Researcher: The target is PCNA-interacting partner from Annelida, possibly a single domain of it, and the binder is a 91-residue minibinder.

Target sequence: LKLYAEQLILSYLELLVNSRNELSLATVINVPDRDIDHQSFTHIKHEAAKRNLSIYQTILSFITRIRLGGKSYAPPSDNPLTNHIKGLSEFVDVLNKLHSILEE

Starting design: MEISEETLDRELFYLFVAAFLEVVEEAGRRRGDPEIQEHVRVFRALVYRILRRIGESNPRLRRAFEALKRFIEAPSEGNERRFRRAEAALV

Predicted starting complex, target first:
């Protein structure tokens, strides 16, 4: 089927199989809306390219550093991910939950 | 920032229910196509696996999932209304 909501679910599932699938990641990163518009996503892609990492690994590394850094950690103001900490954290949490459910 | 487990489970519920209802509605329009009906059957199993799992730790989600199943298995205005009320209670 070519149904929009079905394709979203299949894209989420593809990311669980291959987190380097950047088309799937682009499809679902702002669904539900996480305040990550097209321009912001483009900046995040550029940041991943600078680091020579997949988009997902760049996001995961960023969110992990923030969570381990505690209250005293101030994320870099020049990192395009800094304006999207809440949305990116939610995205990571959704994927982790799906991993947990489906690996049982 | 961390999302509560309940909020995360509720977001997953909404996501998978929306996709499932869209698929079921389209399959109803193609009732005579066995390939479409098999696709729906496989997709339902996936959706039910997810919804059952998140319902194990949240009674409101469990009730909403059970109401969804009744609505899907025996479509009626009454069962749809009961599902929508259970879904609204998740807020």
């Amino acid at each position: 089927l070519k149904l929009y909501a079905e394709q979203l679910i299949l894209s989420y599932l593809e990311l669980l199989v291959n987190s380097r699938n950047e088309l799937s990641l682009a499809t679902v990163i702002n669904v539900p809306d996480r305040d990550i518009d097209h321009q912001s996503f483009t900046h995040i892609k550029h940041e991943a390219a600078k680091r020579n990492l997949s988009i997902y690994q760049t996001i995961l590394s960023f969110i992990t550093r923030i969570r381990l850094g505690g209250k005293s950690y101030a994320p870099p103001s020049d990192n395009p991910l800094t304006n999207h900490i809440k949305g990116l954290s939610e995205f990571v949490d959704v994927l982790n939950k799906l991993h947990s459910i489906l690996e049982e | 920032m961390e999302i509560s487990e309940e909020t995360l489970d509720r977001e997953l519920f909404y996501l998978f229910v929306a996709a499932f209802l869209e698929v079921v509605e389209e399959a109803g329009r193609r009732r005579g196509d066995p390939e479409i009906q098999e696709h729906v059957r496989v997709f339902r199993a996936l959706v039910y696996r997810i919804l059952r799992r998140i319902g194990e730790s949240n009674p409101r989600l469990r009730r909403a999932f059970e109401a969804l199943k009744r609505f899907i298995e025996a479509p009626s205005e009454g069962n749809e209304r009961r599902f929508r009320r259970a879904e609204a209670a998740l807020v």

How does the binder sit?

Modeller: All structures and binding outcomes here come from computation, not measurement. The binder lays two helices against a largely helical surface. Its first helix brings Leu8, Leu12, Leu15 and Phe16 to a hydrophobic patch that includes target Ile9, Tyr12, Val94 and Leu98, while its Glu5 and Asp9 form salt bridges with target Lys97. Its second helix runs from target Leu1 and Glu6 to Ile101, Leu102 and Glu104.

Researcher: What does A19P do in the first helix?

Modeller: It is predicted to be neutral, so the starting design stays. Proline rests against target Ala5 and Ile9, as alanine does. Proline usually strains a helix, but here small gains and losses of contact elsewhere may balance out.

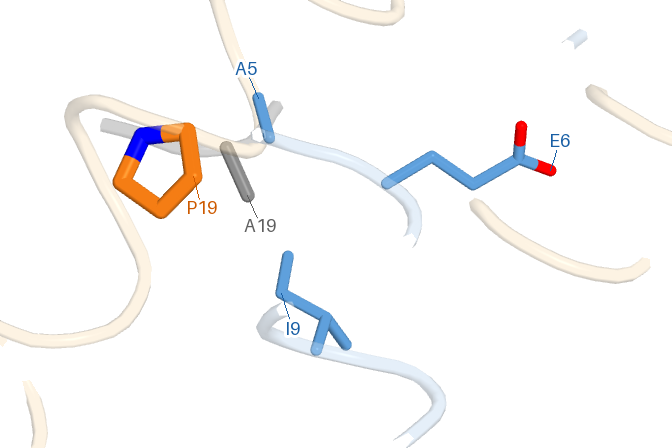
A19P beside target Ala5, Glu6 and Ile9, with the old side chain gray, the new one orange and target residues blue. Here and below, any dashes link polar atoms that lie close in one sampled model; the text goes by what most predictions agree on, which may be fewer bonds.

Researcher: And E22P/I50L, one in each helix?

Modeller: Predicted affinity is far lower, and the binder has no reliable placement. Binder Glu22 had hydrogen-bonded to the backbone of target Tyr4 and Ala5, and Ile50 had lain against target Ile101 and Leu102. Proline cannot make those bonds and may distort the helix, though the leucine could also contribute.

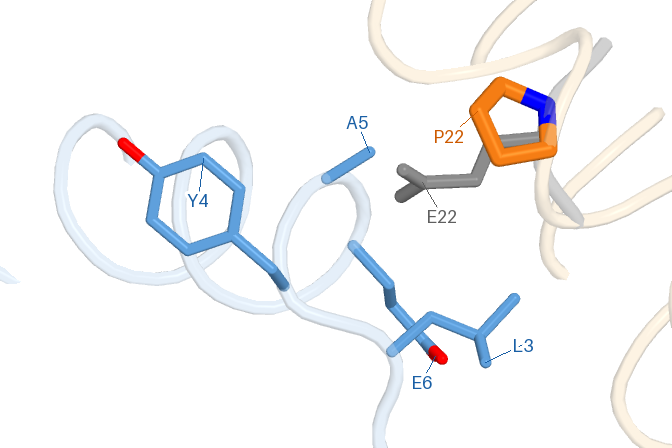
E22P with target Leu3, Tyr4, Ala5 and Glu6.

Researcher: How does E11T/H39R/F43L compare?

Modeller: The predicted effect is strongly positive, making this the best design so far. Thr11 removes a negative charge that sat near target Glu90. Arg39 forms a salt bridge with target Glu6, where histidine made a hydrogen bond. Leu43 only brushes target Glu6, Ile9 and Leu10, while binder Ile50 gains contact with target Leu98. Better charge matching is a plausible reason, but no single substitution can take the credit.

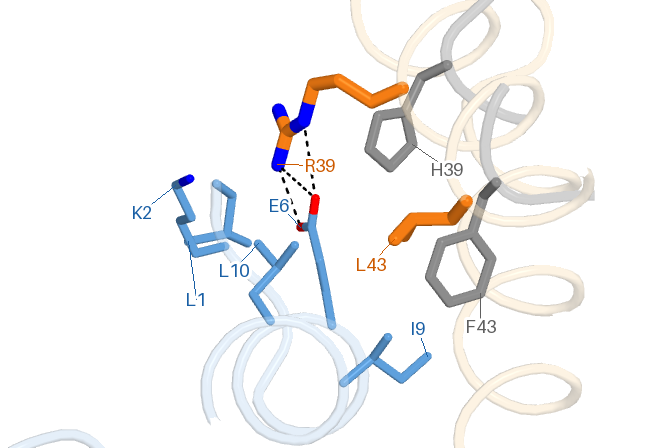
H39R and F43L with target Leu1, Lys2, Glu6, Ile9 and Leu10.

Researcher: Building on that, what about M1I/L8Q/V47E?

Modeller: It is predicted to destabilize the complex severely, leaving no trustworthy pose. In the best design so far, Met1 lies against target Ile66, Leu8 against target Asp93, Val94 and Lys97, and Val47 just reaches target Ile9. Putting polar groups at the latter two sites probably costs hydrophobic contact.

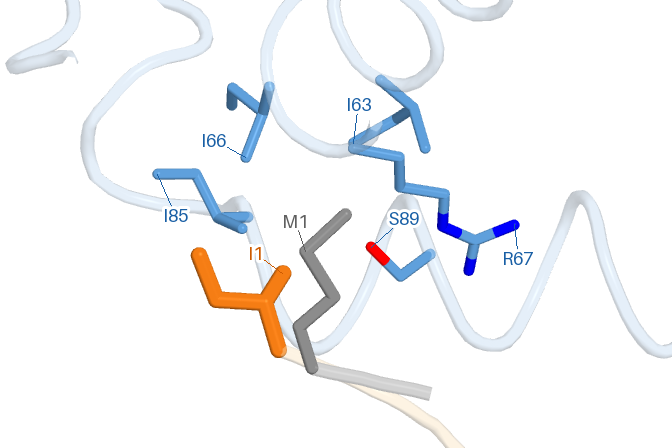
M1I with target Ile63, Ile66, Arg67, Ile85 and Ser89.

Researcher: What happens with E2S/L15W/R39N?

Modeller: Predicted affinity is much lower. Trp15 adds target Leu8, Ile9 and Val31 to leucine's partners, Tyr12 and Pro32, but binder Phe16 loses target Ile9. Asn39 gives up the salt bridge to target Glu6, and Ser2 loses glutamate's faint contact with target Arg67 and Asp93. The lost charge pair may matter, as may crowding by tryptophan.

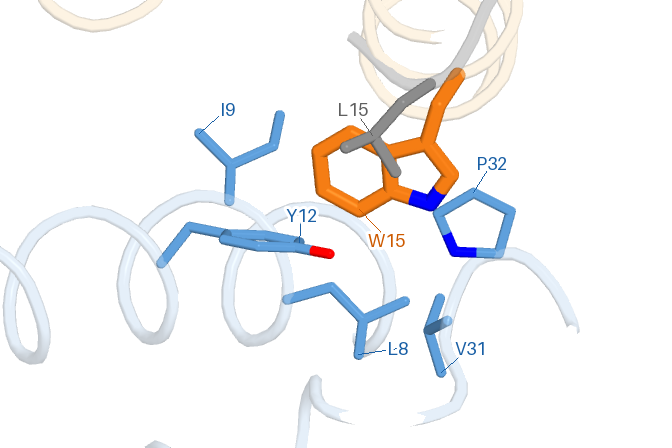
L15W among target Leu8, Ile9, Tyr12, Val31 and Pro32.

Researcher: And M1E alone, at the binder's N-terminus?

Modeller: This is predicted to be highly deleterious, with no dependable binding mode. Methionine had nestled against target Ile66, its backbone hydrogen-bonded to target Ser89. Glutamate presumably suits that hydrophobic spot poorly. Even a terminal loop residue can matter greatly.

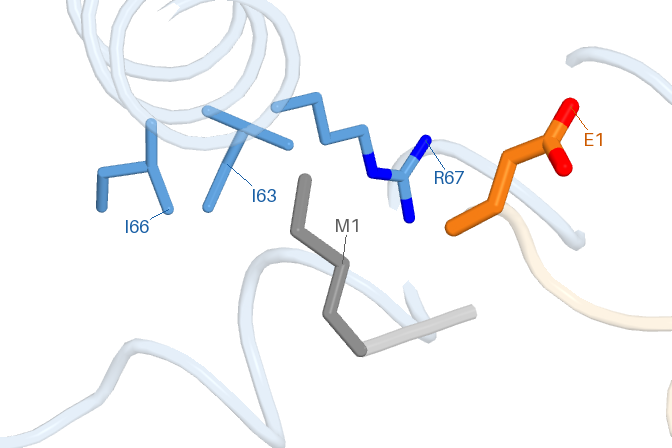
M1E, overlaid on the earlier design's pose, with target Ile63, Ile66 and Arg67.

Researcher: What about F20Y/E26K in the first helix?

Modeller: The predicted effect is negative. Tyr20 grazes target Ile9 just as phenylalanine does, while Lys26 has a looser hold on target Leu3 than glutamate. That loosening or the added hydroxyl could be responsible, although the binder gains contacts with target Leu1 and Leu13.

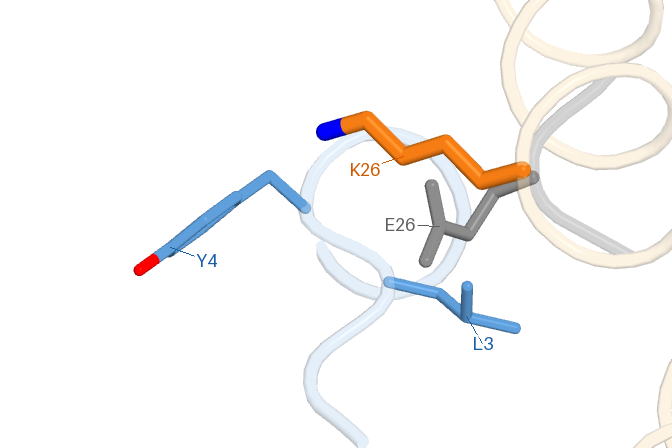
E26K beside target Leu3 and Tyr4.

Researcher: How does L15W/R49K fare?

Modeller: Predicted affinity is lower. Trp15 again spreads over more of the target. Lys49 stays against target Leu102 but lacks arginine's hydrogen bonds to the backbone of target Leu102 and Glu104, and binder Glu22 loses target Ala5. Tryptophan is never tested alone, but its extra contact rescues neither combination.

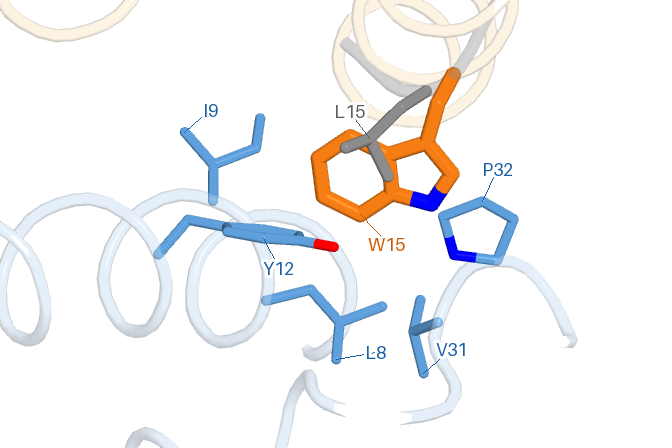
L15W with target Leu8, Ile9, Tyr12, Val31 and Pro32.

Researcher: And I3K/L15I?

Modeller: The pair is predicted to be neutral and is not kept. Ile15 preserves leucine's contacts with target Tyr12 and Pro32, suggesting that a similarly sized aliphatic group suffices. Lys3 finds no lasting partner, but isoleucine only skimmed target Glu90 and Asp93, so there was probably little to lose.

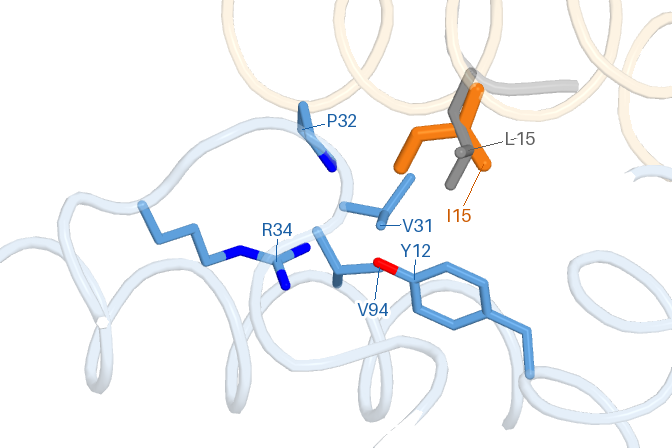
L15I with target Tyr12, Val31, Pro32, Arg34 and Val94.

Researcher: What does L8F do in the first helix?

Modeller: It is predicted to destabilize the complex greatly. Phenylalanine meets the same target residues as leucine, Asp93, Val94 and Lys97, so the contacts don't explain the drop. One inference is that this site needs leucine's size and shape as well as its hydrophobicity.

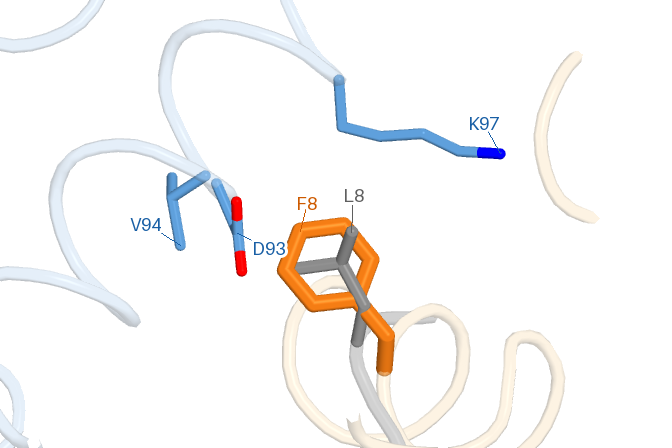
L8F against target Asp93, Val94 and Lys97.

Researcher: What about L12F/I54V?

Modeller: The predicted effect is strongly negative. Phe12 keeps target Lys97 and Leu98 and also reaches Ile101, while the shorter Val54 loses a slight contact with target Lys97. The ring may fit poorly between the helices, but this step cannot separate the two substitutions.

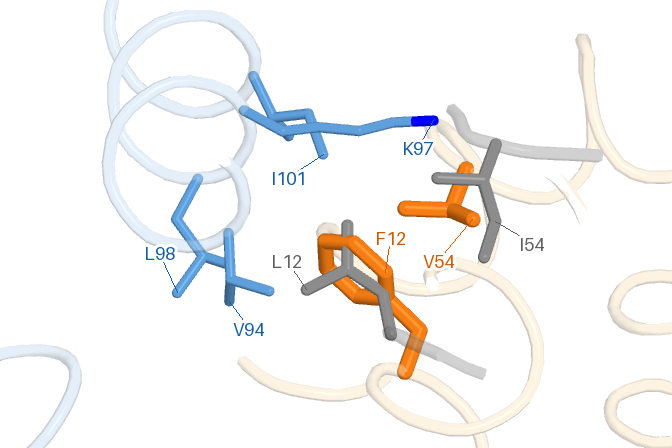
L12F and I54V with target Val94, Lys97, Leu98 and Ile101.

Researcher: And M1R/E26R/R49E?

Modeller: Predicted affinity is far lower. Arg26 still leans on target Leu3, but neither Arg1 nor Glu49 holds a stable contact. That removes the interactions with target Ile66 and Ser89, and with target Leu102 and Glu104. Binder Ile50 also loses target Ile101. Position 1 has now fared badly with either charge, consistent with a need for a nonpolar group.

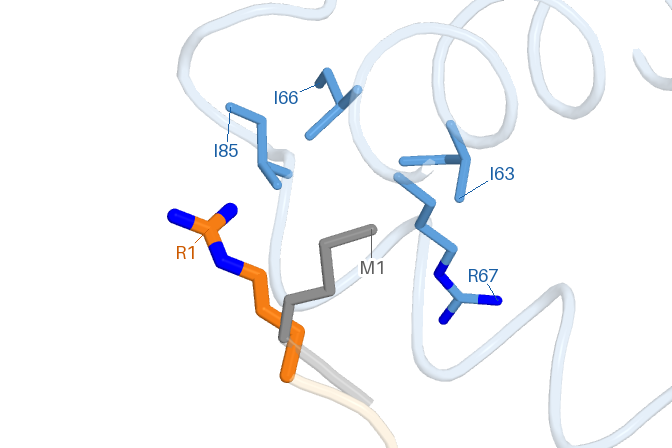
M1R with target Ile63, Ile66, Arg67 and Ile85.

Researcher: How about F16T/E26F?

Modeller: It is predicted to be severely deleterious, and the binder's position becomes uncertain. Binder Phe16 had spanned target Ile9 and Leu98, and a small, polar threonine would probably leave a gap there. The ring replacing Glu26, which lay against target Leu3, cannot be judged separately.

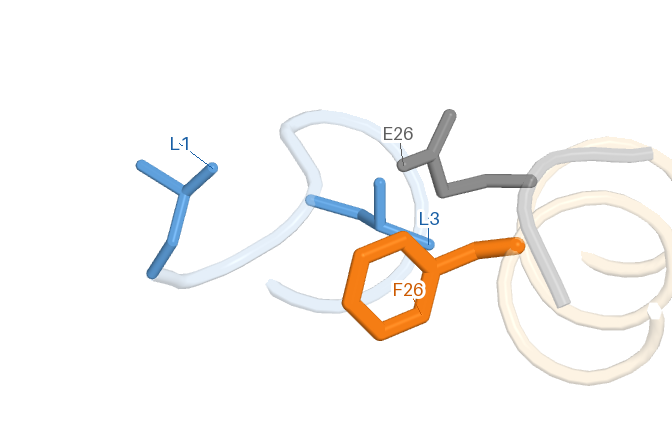
E26F near target Leu1 and Leu3.

Researcher: What comes of E5D/L12A?

Modeller: A large negative effect is predicted. The shorter Asp5 loses the salt bridge to target Lys97, and Ala12 hardly reaches target Leu98, where leucine covered both residues. Binder Ile50 loses target Leu98 too. Both substitutions seem to leave the side chains too short for their partners.

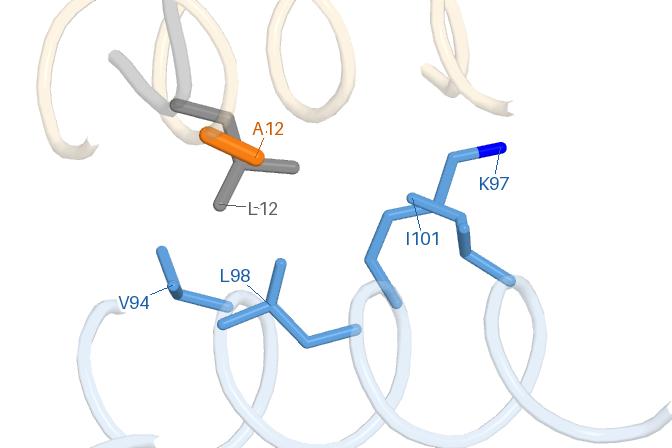
L12A with target Val94, Lys97, Leu98 and Ile101.

Researcher: And F16Y/F20L/R39P?

Modeller: Predicted affinity is much lower, with no credible docked arrangement. Tyr16 adds a hydroxyl where phenylalanine met target Ile9 and Leu98, and Leu20 replaces a ring at the edge of target Ile9. Pro39 cannot form the salt bridge to target Glu6 and may disturb the second helix. Any of these could contribute.

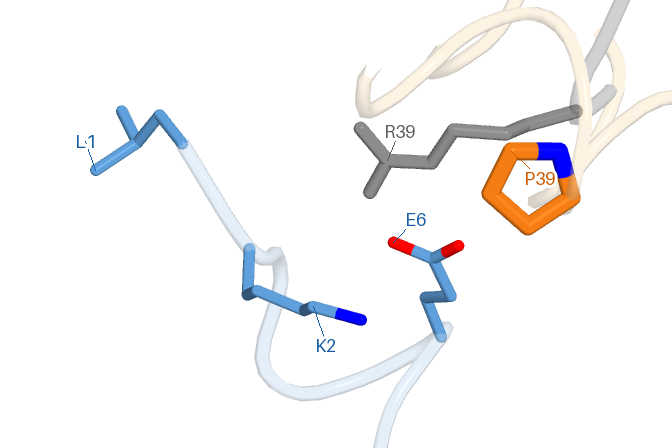
R39P, overlaid on the earlier design's pose, with target Leu1, Lys2 and Glu6.

Researcher: What does I3M do in the N-terminal loop?

Modeller: It is predicted to stabilize the complex and becomes the best design so far. Where isoleucine made only glancing contact, methionine settles against target Glu90, and its backbone hydrogen-bonds to target Asp93. Binder Val23 and Ile36 also regain target Leu1. The flexible, unbranched side chain may let the loop sit closer.

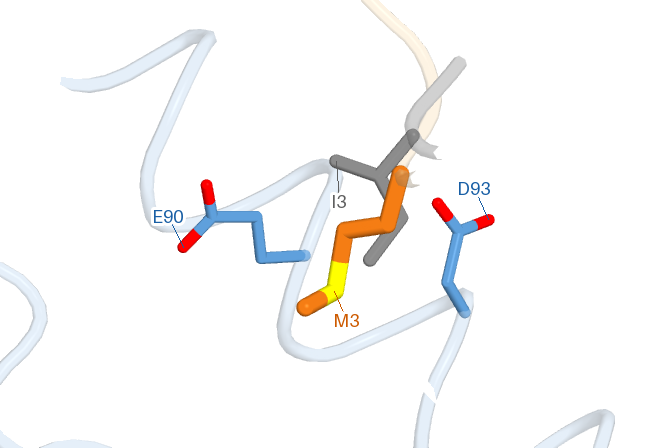
I3M with target Glu90 and Asp93.

Researcher: On that background, what about I36L/S57D in the second helix?

Modeller: The pair is predicted to be beneficial and is kept. Leu36 gives up isoleucine's contact with target Leu1, and binder Val23 shifts from target Leu1 to Leu3. Asp57 comes lightly against target Lys97, whereas serine had no regular partner. Charge attraction may help, but the contacts don't clearly explain the gain.

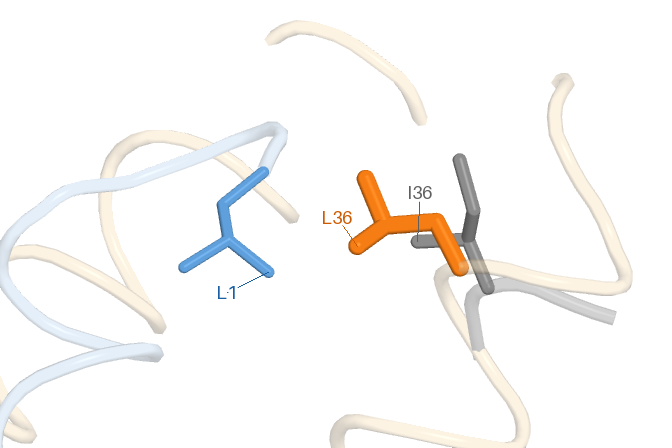
I36L near target Leu1.

Researcher: Which design is best overall?

Modeller: The one carrying I3M/E11T/I36L/H39R/F43L/S57D. Its predicted affinity is far higher than the starting design's, and its interface is modelled with confidence.

Final design: MEMSEETLDRTLFYLFVAAFLEVVEEAGRRRGDPELQERVRVLRALVYRILRRIGEDNPRLRRAFEALKRFIEAPSEGNERRFRRAEAALV

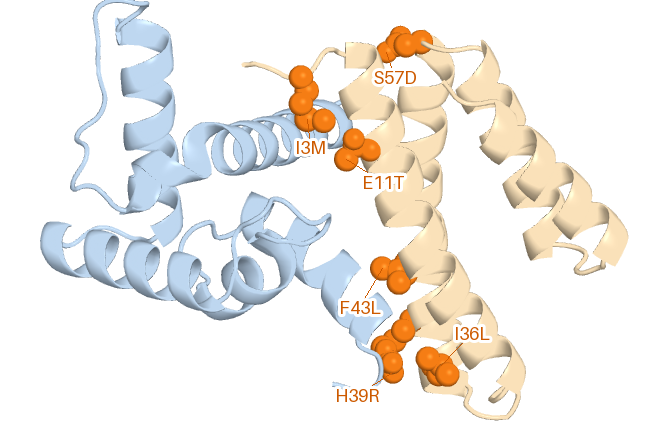
The whole final complex, with the target pale blue, the binder pale orange and side chains that differ from the start as orange spheres.

Researcher: So what does this target want from a binder?

Modeller: The predictions favor a closely fitted hydrophobic center: binder Leu8 and Leu12 against target Val94, Lys97 and Leu98, Phe16 across target Ile9 and Leu98, leucine or isoleucine at binder position 15 by target Tyr12 and Pro32, and Ile50 against target Leu98 and Ile101. In the N-terminal loop, they favor methionine at positions 1 and 3.

Around that center they favor complementary polar groups: binder Glu5 and Asp9 for target Lys97, Arg39 for target Glu6, Arg53 for target Glu104, and Arg49 for the backbone of target Leu102.

They disfavor glutamate at binder position 1 and phenylalanine at position 8. With less certainty, since these changes came in combinations, they also argue against an acid at 11 near target Glu90, larger rings at 12 or 15, small or polar replacements in the center, and proline at 22 or 39.